The target is a protein from Streptomyces sp. ADMS that contains a DnaB-like helicase N-terminal domain, and the sequence used here may be just one domain of it.

Target sequence: MNPLLSAEQAVLGSVLLDPGQLAHLDWLAPNHFYRPVHQALFAALRKLRTDGHPALATKEPVPLSWVTDAVYEASHHVRGLTAAYAHILISACPRPKHAPVYGRMVLEGAIHRSVTEHAIRLHQA

Starting binder, a 79-residue minibinder: MSSPERKRALELQAAYNRVAREAQKLADANPDNEEVRRRASYLRQVAELLPGMSIEELEQVLAAARRSLERIREFIAAS

Computed backbone of the complex, before any changes:
């Protein structure tokens, strides 16, 4: 499995399972994710936080509405995202409290792709 | 839904519920383990959505639930 893709799944699973982790990820943006489904889902989670979703006031257990509302919101911007995929993301997450570590891996992947893209454009000029 | 498809869906739901019940049993036995409690709680909540899922969704969710149970066992073994 691609380690960068696993990190994308882990950060999303971390926030889905532990909504409070989102507060530690202000430096991470949806466009840092490679997969469009992951971009849409992260954007949806940020929107739910901005809107004051009740799950952010609840310690534990995480209410299922946090997950289903995130999937519903993300589905306006991407095809094929299901609640079943959210369950897969949660199962892929080793430790939610490591969300910033997974997030740095996602960011580093985005930077690496940006550098590679610029190098390709320079050769084509 | 056809009768064979209904039987398959019920079999998948039953399999999921056995996983969720085992996860909850482990959580009850390890009340101080935050990771075990979170995952067991999530699996229990998803169980209420199973009747509305397609067979493909049930297969995916069951596979993910089995993976979550493995992680629960890993957390217990590491403690």
């Amino acid at each position: 499995m691609n380690p960068l893709l696993s990190a994308e799944q882990a950060v999303l699973g971390s926030v889905l399972l532990d909504p409070g982790q989102l507060a530690h990820l202000d430096w991470l943006a949806p466009n840092h994710f490679y997969r469009p489904v992951h971009q849409a889902l992260f954007a949806a989670l940020r929107k739910l936080r901005t809107d004051g979703h009740p799950a952010l006031a609840t310690k534990e257990p995480v209410p299922l509405s946090w997950v289903t509302d995130a999937v519903y919101e993300a589905s306006h911007h991407v095809r094929g995202l299901t609640a079943a995929y959210a369950h897969i993301l949660i199962s892929a997450c080793p430790r939610p409290k490591h969300a910033p570590v997974y997030g740095r891996m996602v960011l580093e992947g985005a930077i690496h792709r940006s550098v590679t893209e610029h190098a390709i454009r320079l050769h084509q000029a | 839904m056809s009768s064979p498809e209904r039987k398959r869906a019920l079999e998948l739901q039953a399999a999921y519920n056995r996983v969720a019940r085992e996860a909850q049993k482990l959580a009850d036995a390890n009340p101080d383990n935050e990771e075990v409690r979170r995952r067991a709680s999530y699996l229990r909540q998803v169980a209420e959505l199973l009747p509305g899922m397609s067979i493909e969704e049930l297969e995916q969710v069951l596979a993910a639930a089995r993976r979550s149970l493995e992680r629960i066992r890993e957390f217990i073994a590491a403690s």

The site on the target includes helical residues such as Leu17, Leu64, Val67, Ala84, His87, Ile88, Ser91 and Ala92, together with loop residues at Asp18, Pro61 to Pro63, and Cys93 to Lys97. The binder faces it with helices 2 and 3.

All structures here are predictions, and every change in binding comes from a computational assessment of them rather than from measurement. Each mutant is made from the template, the highest-ranking design up to that point, and is compared with it.

Problem: On helix 3 of the starting binder, what happens when we change Val61 to Lys?

Solution: The mutant is a far poorer predicted binder. Valine rests against the target's Ala84 and His87, but with lysine the model cannot place the binder reliably. There are no new contacts to interpret, though a long, charged side chain may be hard to accommodate here.

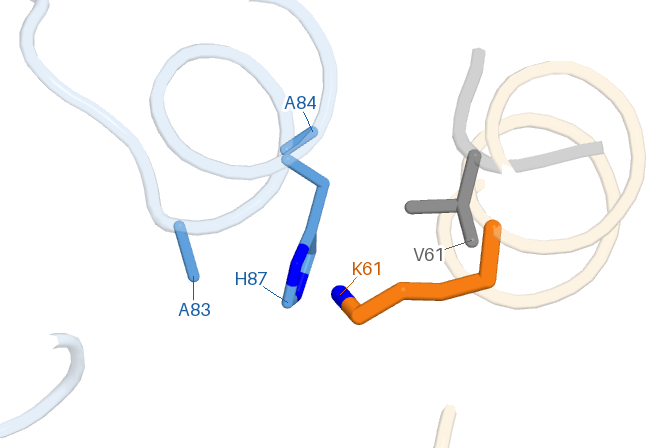
Binder Val61 to Lys beside target Ala83, Ala84 and His87, with the old side chain in gray, the new one in orange and the target's residues in blue. The close-ups each come from a single predicted structure, whose polar contacts are dashed; some don't hold up in repeat predictions, and the text doesn't count them.

Problem: Further along helix 3, how does the binder fare with Arg71 to Phe?

Solution: It ranks lower. Arginine hydrogen-bonds to the backbone of the target's Ser91 and Ala92 and lies against Pro94. Phenylalanine touches the same residues but cannot donate a hydrogen bond, which probably explains the loss. Nearby, binder Gln60 and Ser68 gain contacts, while binder Ala64 loses the target's His87.

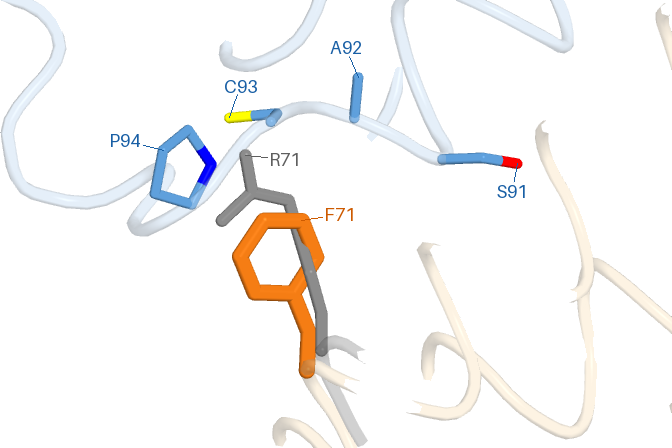
Binder Arg71 to Phe, with target Ser91, Ala92, Cys93 and Pro94.

Problem: What about a short, branched side chain there, Arg71 to Val?

Solution: The change is predicted to be harmful. Valine only grazes the target's Ser91 and Cys93, so it appears to lack both the reach and the polar tip of arginine. Binder Ala64 and Ser68 pick up contacts with Ser91, apparently without making up the difference.

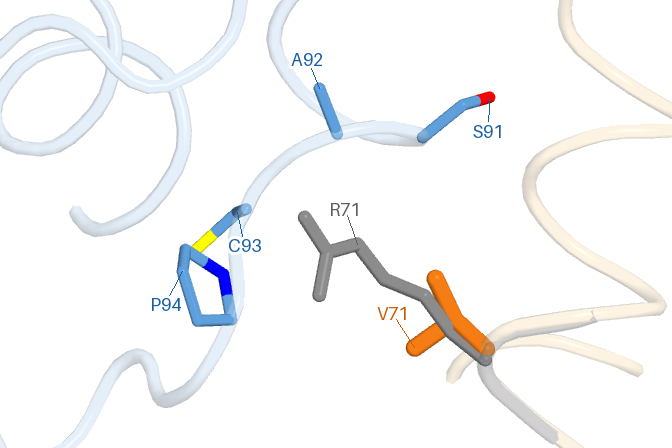
Binder Arg71 to Val, with target Ser91, Ala92, Cys93 and Pro94.

Problem: One turn earlier in the helix, what is the effect of Arg67 to Asn?

Solution: This is predicted to be harmless, ranking about level with the template. Arginine leans on the target's Ser91, whereas asparagine hydrogen-bonds to that residue's backbone. Binder Arg71 loses its own bond to Ser91, so one interaction may simply replace another. The template is retained.

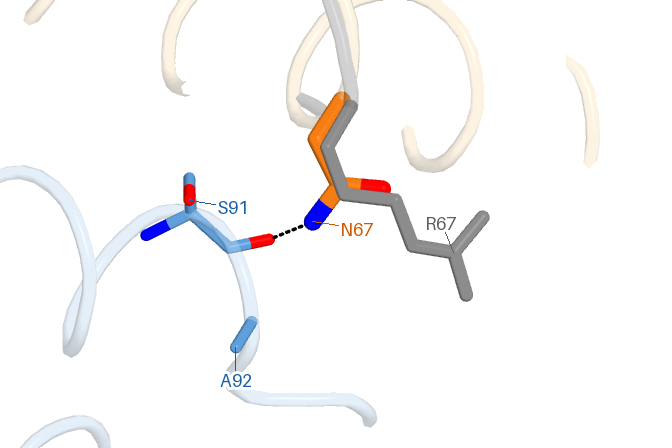
Binder Arg67 to Asn, with target Ser91 and Ala92.

Problem: On helix 2 of the binder, what follows from reversing a charge, Glu35 to Lys?

Solution: The mutant ranks far lower. Glutamate sits against the target's Pro96, while lysine finds no lasting partner. Pro96 is flanked by Arg95 and Lys97, so a positive charge may be repelled from this loop. The mutant does gain a hydrogen bond from binder Arg38 to the backbone of target Leu17.

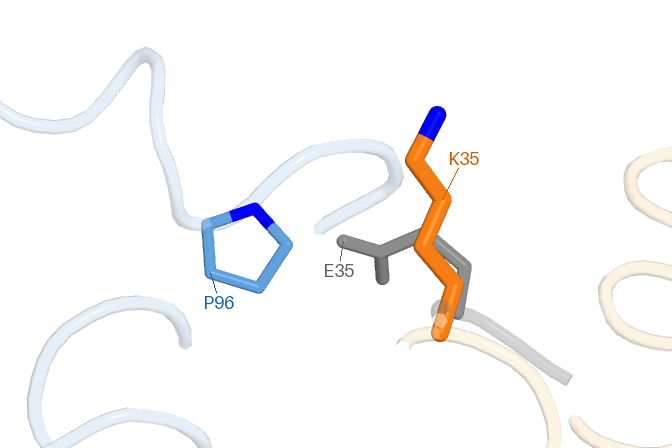
Binder Glu35 to Lys, with target Pro96.

Problem: What if we remove a methyl group from binder helix 3, changing Ala64 to Gly?

Solution: We get a poorer predicted binder. Alanine nestles against the target's His87 and Ile88. Glycine gives up that packing, although its backbone hydrogen-bonds to target Ser91 and binder Gln60 now meets Ile88. The methyl group seems to be worth more than these replacements.

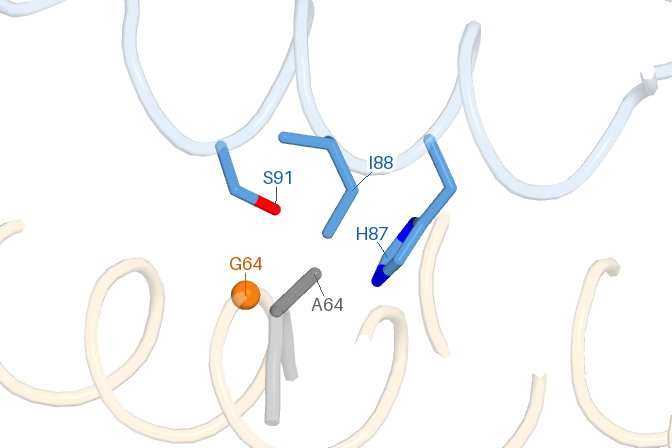
Binder Ala64 to Gly, with target His87, Ile88 and Ser91.

Problem: How does a long, flexible, uncharged side chain do in the binder, with Arg71 to Met?

Solution: This mutant ranks lower. Methionine reaches the target's Cys93 and Pro94, but arginine's hydrogen bonds to the Ser91 and Ala92 backbone are gone. Length and flexibility alone do not seem to be enough.

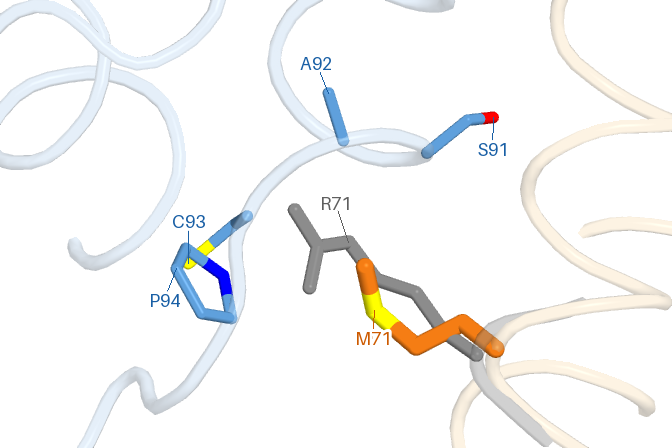
Binder Arg71 to Met, with target Ser91, Ala92, Cys93 and Pro94.

Problem: In binder helix 2, what does Ser41 to Thr do?

Solution: It is predicted to be harmful. Both side chains touch the target's Pro61, so the contacts do not explain the result. Threonine branches close to the backbone and may sit less comfortably in this helix.

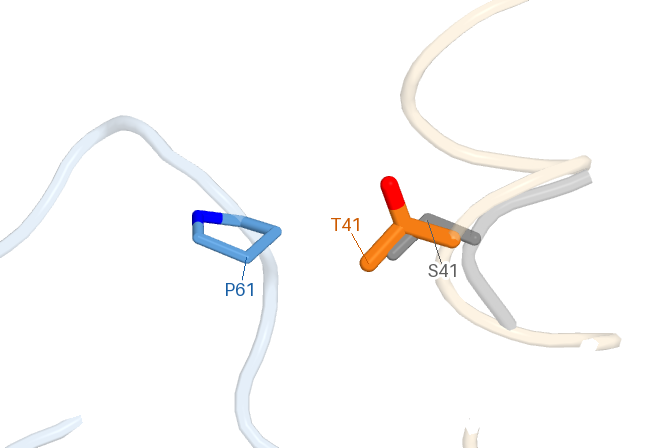
Binder Ser41 to Thr, with target Pro61.

Problem: In the same helix, how does Arg39 to Gln compare with the template?

Solution: It is a much poorer predicted binder. Arginine lies along the target's Leu17 and hydrogen-bonds to the backbone of Cys93 and Pro94. Glutamine, shorter and neutral, keeps only the Leu17 contact. Binder Ser41 also loses target Pro61, and binder Arg71 loses its bond to Ala92, suggesting that Arg39 helps seat the whole interface.

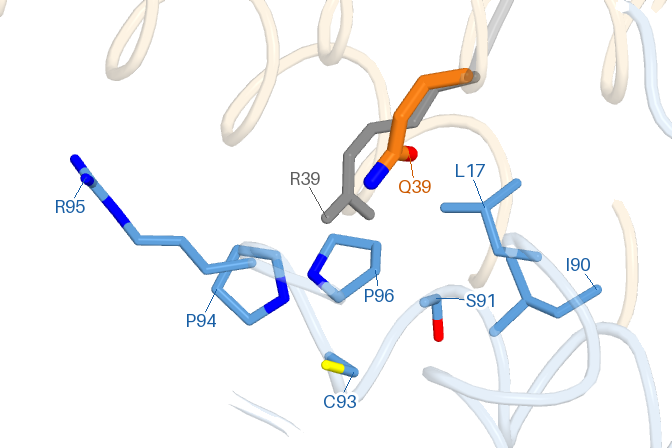
Binder Arg39 to Gln, with target residues including Leu17, Cys93 and Pro94.

Problem: What happens if we add a hydroxyl on binder helix 3, changing Ala64 to Ser?

Solution: The design ranks lower. Serine meets the target's His87 and Ile88 just as alanine does, so the contacts offer no clear cause. A hydroxyl may be costly to shield from water beside the nonpolar Ile88.

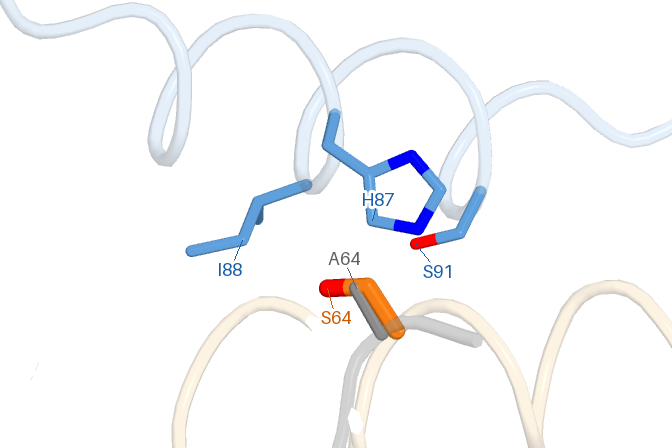
Binder Ala64 to Ser, with target His87, Ile88 and Ser91.

Problem: A turn earlier on that helix, what comes of Gln60 to Tyr?

Solution: The change is predicted to be very harmful. Glutamine only brushes the target's Ala84 and Ile88, yet with tyrosine no dependable complex emerges. The ring may be too bulky, but there are no modelled contacts to confirm this.

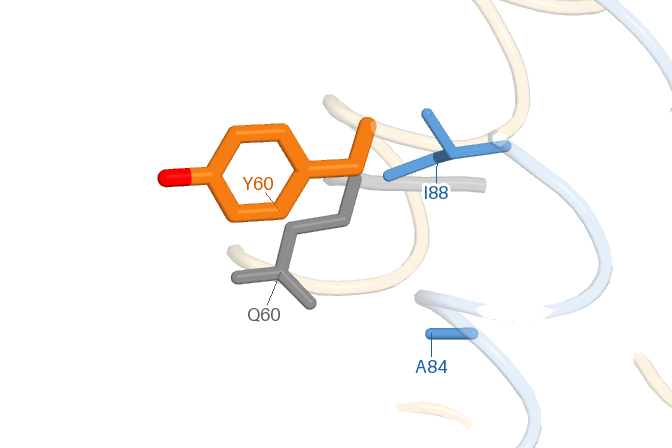
Binder Gln60 to Tyr, with target Ala84 and Ile88.

Problem: Still on binder helix 3, what do we expect from Ala65 to Gly?

Solution: The mutant is a better predicted binder. Neither residue keeps up any contact with the target, so the contacts do not account for the gain. Glycine usually destabilizes a helix, but here it might let the binder's helices settle a little differently. This mutant becomes the template, and Gly65 is carried forward.

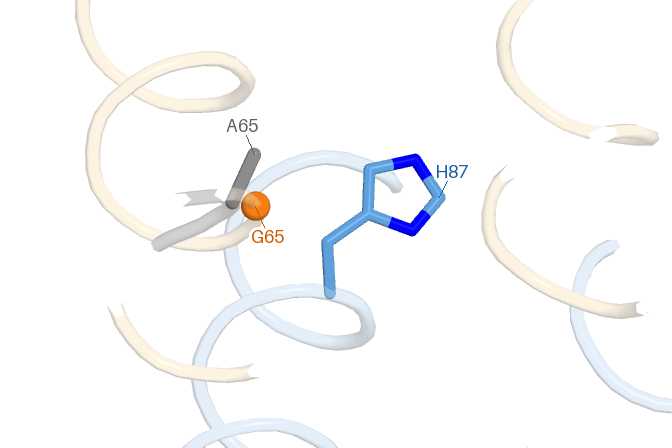
Binder Ala65 to Gly, with target His87.

Problem: In binder helix 2 of the new template, what is the result of Tyr42 to Phe?

Solution: It ranks lower. Tyrosine fits among the target's Leu64, Val67, His87 and Ile90, and in this template it hydrogen-bonds to His87. Phenylalanine loses that bond and the Leu64 contact, so the hydroxyl probably helps position the ring. Binder Ser41 and Gln45 also slip from target Pro61 and Pro63, respectively, while binder Arg38, Glu57 and Gln60 gain contacts.

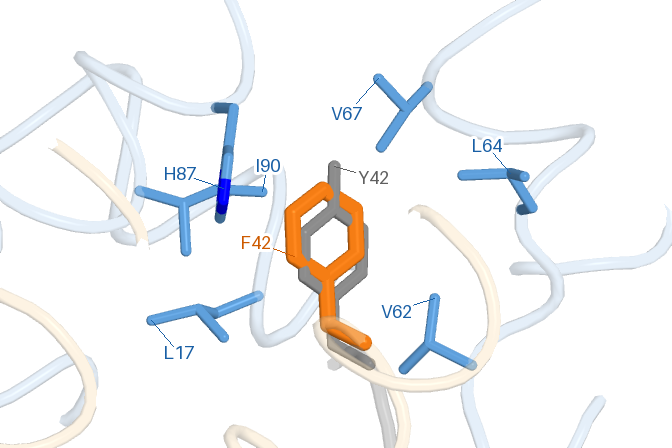
Binder Tyr42 to Phe, with target residues including Leu64, Val67, His87 and Ile90.

Problem: How does the binder respond to Arg71 to Ala?

Solution: This is predicted to be strongly harmful. Alanine makes no sustained contact with the target, giving up both the backbone bonds to Ser91 and Ala92 and the packing against Pro94. Binder Arg67 loses Ser91 as well, so this end of helix 3 seems to loosen its hold.

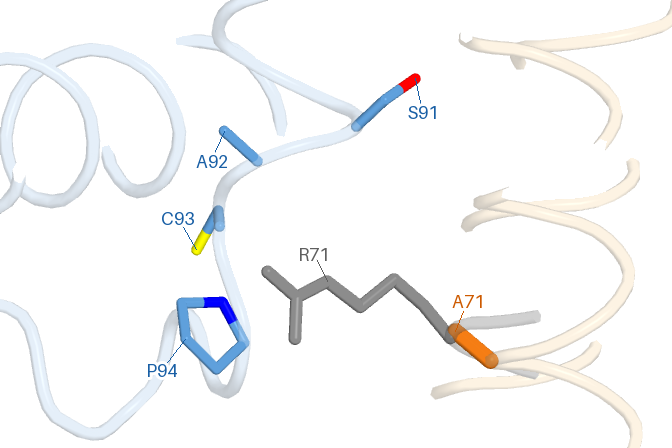
Binder Arg71 to Ala, with target Ser91, Ala92, Cys93 and Pro94.

Problem: What does an aromatic ring do on binder helix 2, with Ser41 to Phe?

Solution: It gives a poorer predicted binder. Like serine, phenylalanine touches the target's Pro61, but other contacts rearrange. Binder Glu35 leaves target Pro96 for a salt bridge with Arg95, and binder Glu57 and Gln60 gain contacts. Meanwhile, the template's salt bridge from binder Glu34 to target Lys97 disappears, as does the bond from binder Tyr42 to His87. Taken with the threonine result, this suggests that serine's small size suits the position.

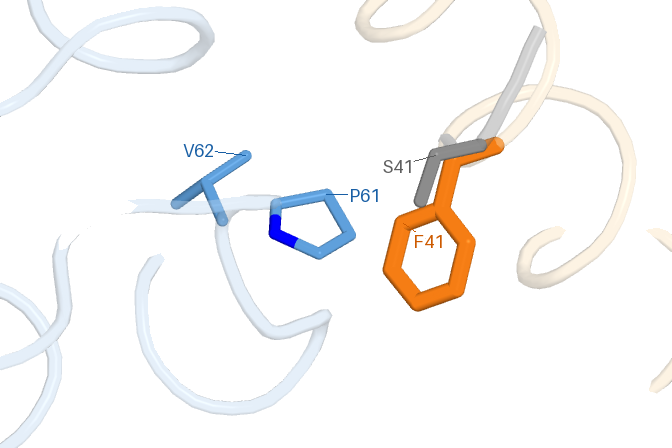
Binder Ser41 to Phe, with target Pro61 and Val62.

Problem: One turn further along, where does Gln45 to Phe rank?

Solution: It ranks far below the template. Glutamine hydrogen-bonds to the backbone of the target's Val62 and Leu64 while resting against Pro63 and Leu64. With phenylalanine, the binder's placement becomes uncertain. A glutamine amide can both donate and accept hydrogen bonds, and the exposed backbone here probably needs such a partner.

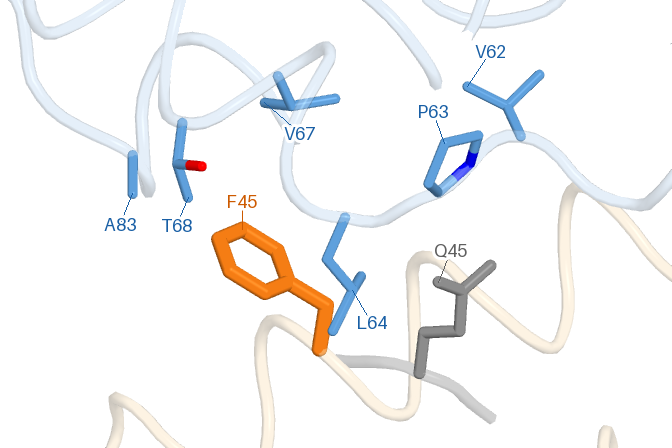
Binder Gln45 to Phe, with target residues including Val62, Pro63 and Leu64.

Problem: What about a ring bearing a hydroxyl on binder helix 3, with Arg71 to Tyr?

Solution: The mutant is a far poorer predicted binder. Tyrosine hydrogen-bonds to the backbone of the target's Ala92 and touches Ala92 and Pro94, but it lacks arginine's bond to Ser91. Further off, binder Gln45 loses its packing against target Leu64, and binder Val61 loses His87. The rigid ring may make its bond at the cost of shifting the binder.

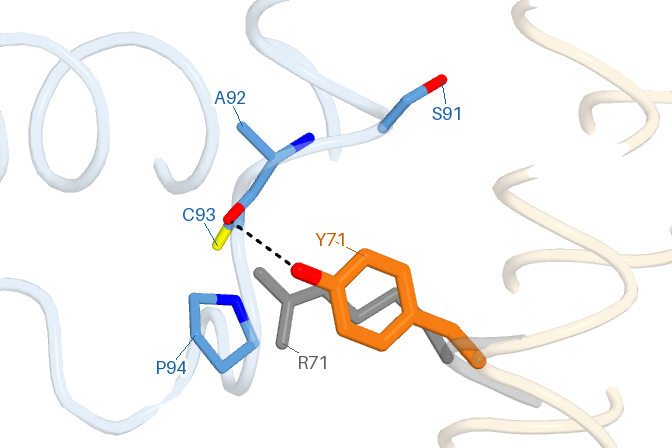
Binder Arg71 to Tyr, with target Ser91, Ala92, Cys93 and Pro94.

Problem: How does a longer polar side chain fare in the binder, with Ala64 to Gln?

Solution: The change is predicted to be very harmful. Glutamine keeps the target's Ile88 but exchanges His87 for Ser91, and binder Arg67 loses its own contact with Ser91. Alongside glycine and serine, this points to a space best filled by a small, nonpolar side chain.

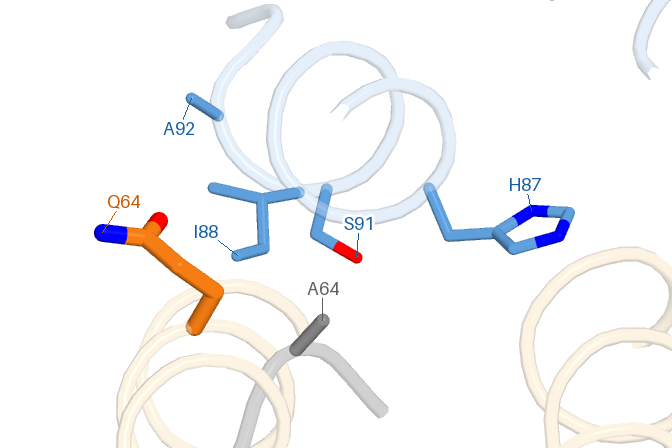
Binder Ala64 to Gln, with target His87, Ile88, Ser91 and Ala92.

Problem: On the same helix, what is the effect of Val61 to His?

Solution: The mutant ranks far higher. In this template, valine touches only the target's His87. Histidine lies against both Ala84 and His87 and adds a hydrogen bond to His87. Binder Tyr16, on helix 1, also comes into contact with His87, while binder Tyr42 gives up its bond to it. A compact, largely neutral ring offers both packing and a directed hydrogen bond, which may explain why it fares so differently from lysine. This mutant becomes the template.

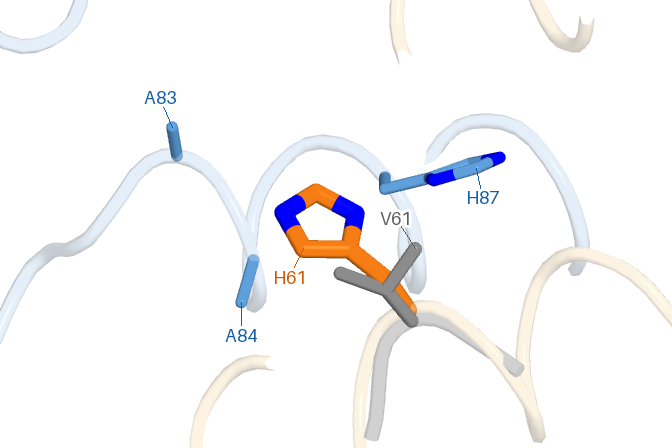
Binder Val61 to His, with target Ala83, Ala84 and His87.

The best design overall therefore carries Ala65 to Gly and Val61 to His. It ranks far above the starting binder, and its interface is predicted with confidence.

Final binder: MSSPERKRALELQAAYNRVAREAQKLADANPDNEEVRRRASYLRQVAELLPGMSIEELEQHLAAGRRSLERIREFIAAS

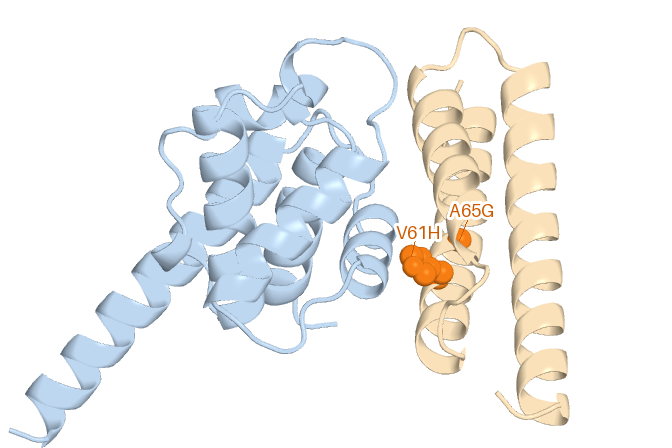
The whole final complex, with the target in pale blue, the binder in pale orange and the side chains that differ from the start as orange spheres.

What, then, does this target want from a binder? The predictions favor surrounding the target's His87. Binder His61 provides packing and a hydrogen bond, with binder Tyr16, Val46 and Ala64 close around the same residue. Binder Tyr42 spans His87 and the nonpolar patch of target Leu64, Val67 and Ile90. Tyrosine ranks above phenylalanine there, although that comparison predates His61.

The predictions also favor polar side chains that reach the target's backbone. Binder Gln45 bonds to Val62 and Leu64, binder Arg39 to Ile90 and Cys93 in the final design, and binder Arg71 to Ser91 and Ala92. Every replacement tried at these positions ranks lower. Charges are best kept complementary, with binder Glu34 and Glu35 by the positive Arg95 to Lys97 loop and binder Arg38 paired with target Asp18.

Elsewhere on the binder, the predictions favor small residues: serine at 41, alanine at 64 and, for reasons the contacts leave open, glycine at 65. Position 67 tolerates either arginine or asparagine. They argue against lysine at 35 or 61, against the aromatic rings tried at 41, 45, 60 and 71, and against trading away hydrogen bonds to the target's backbone for nonpolar contact alone.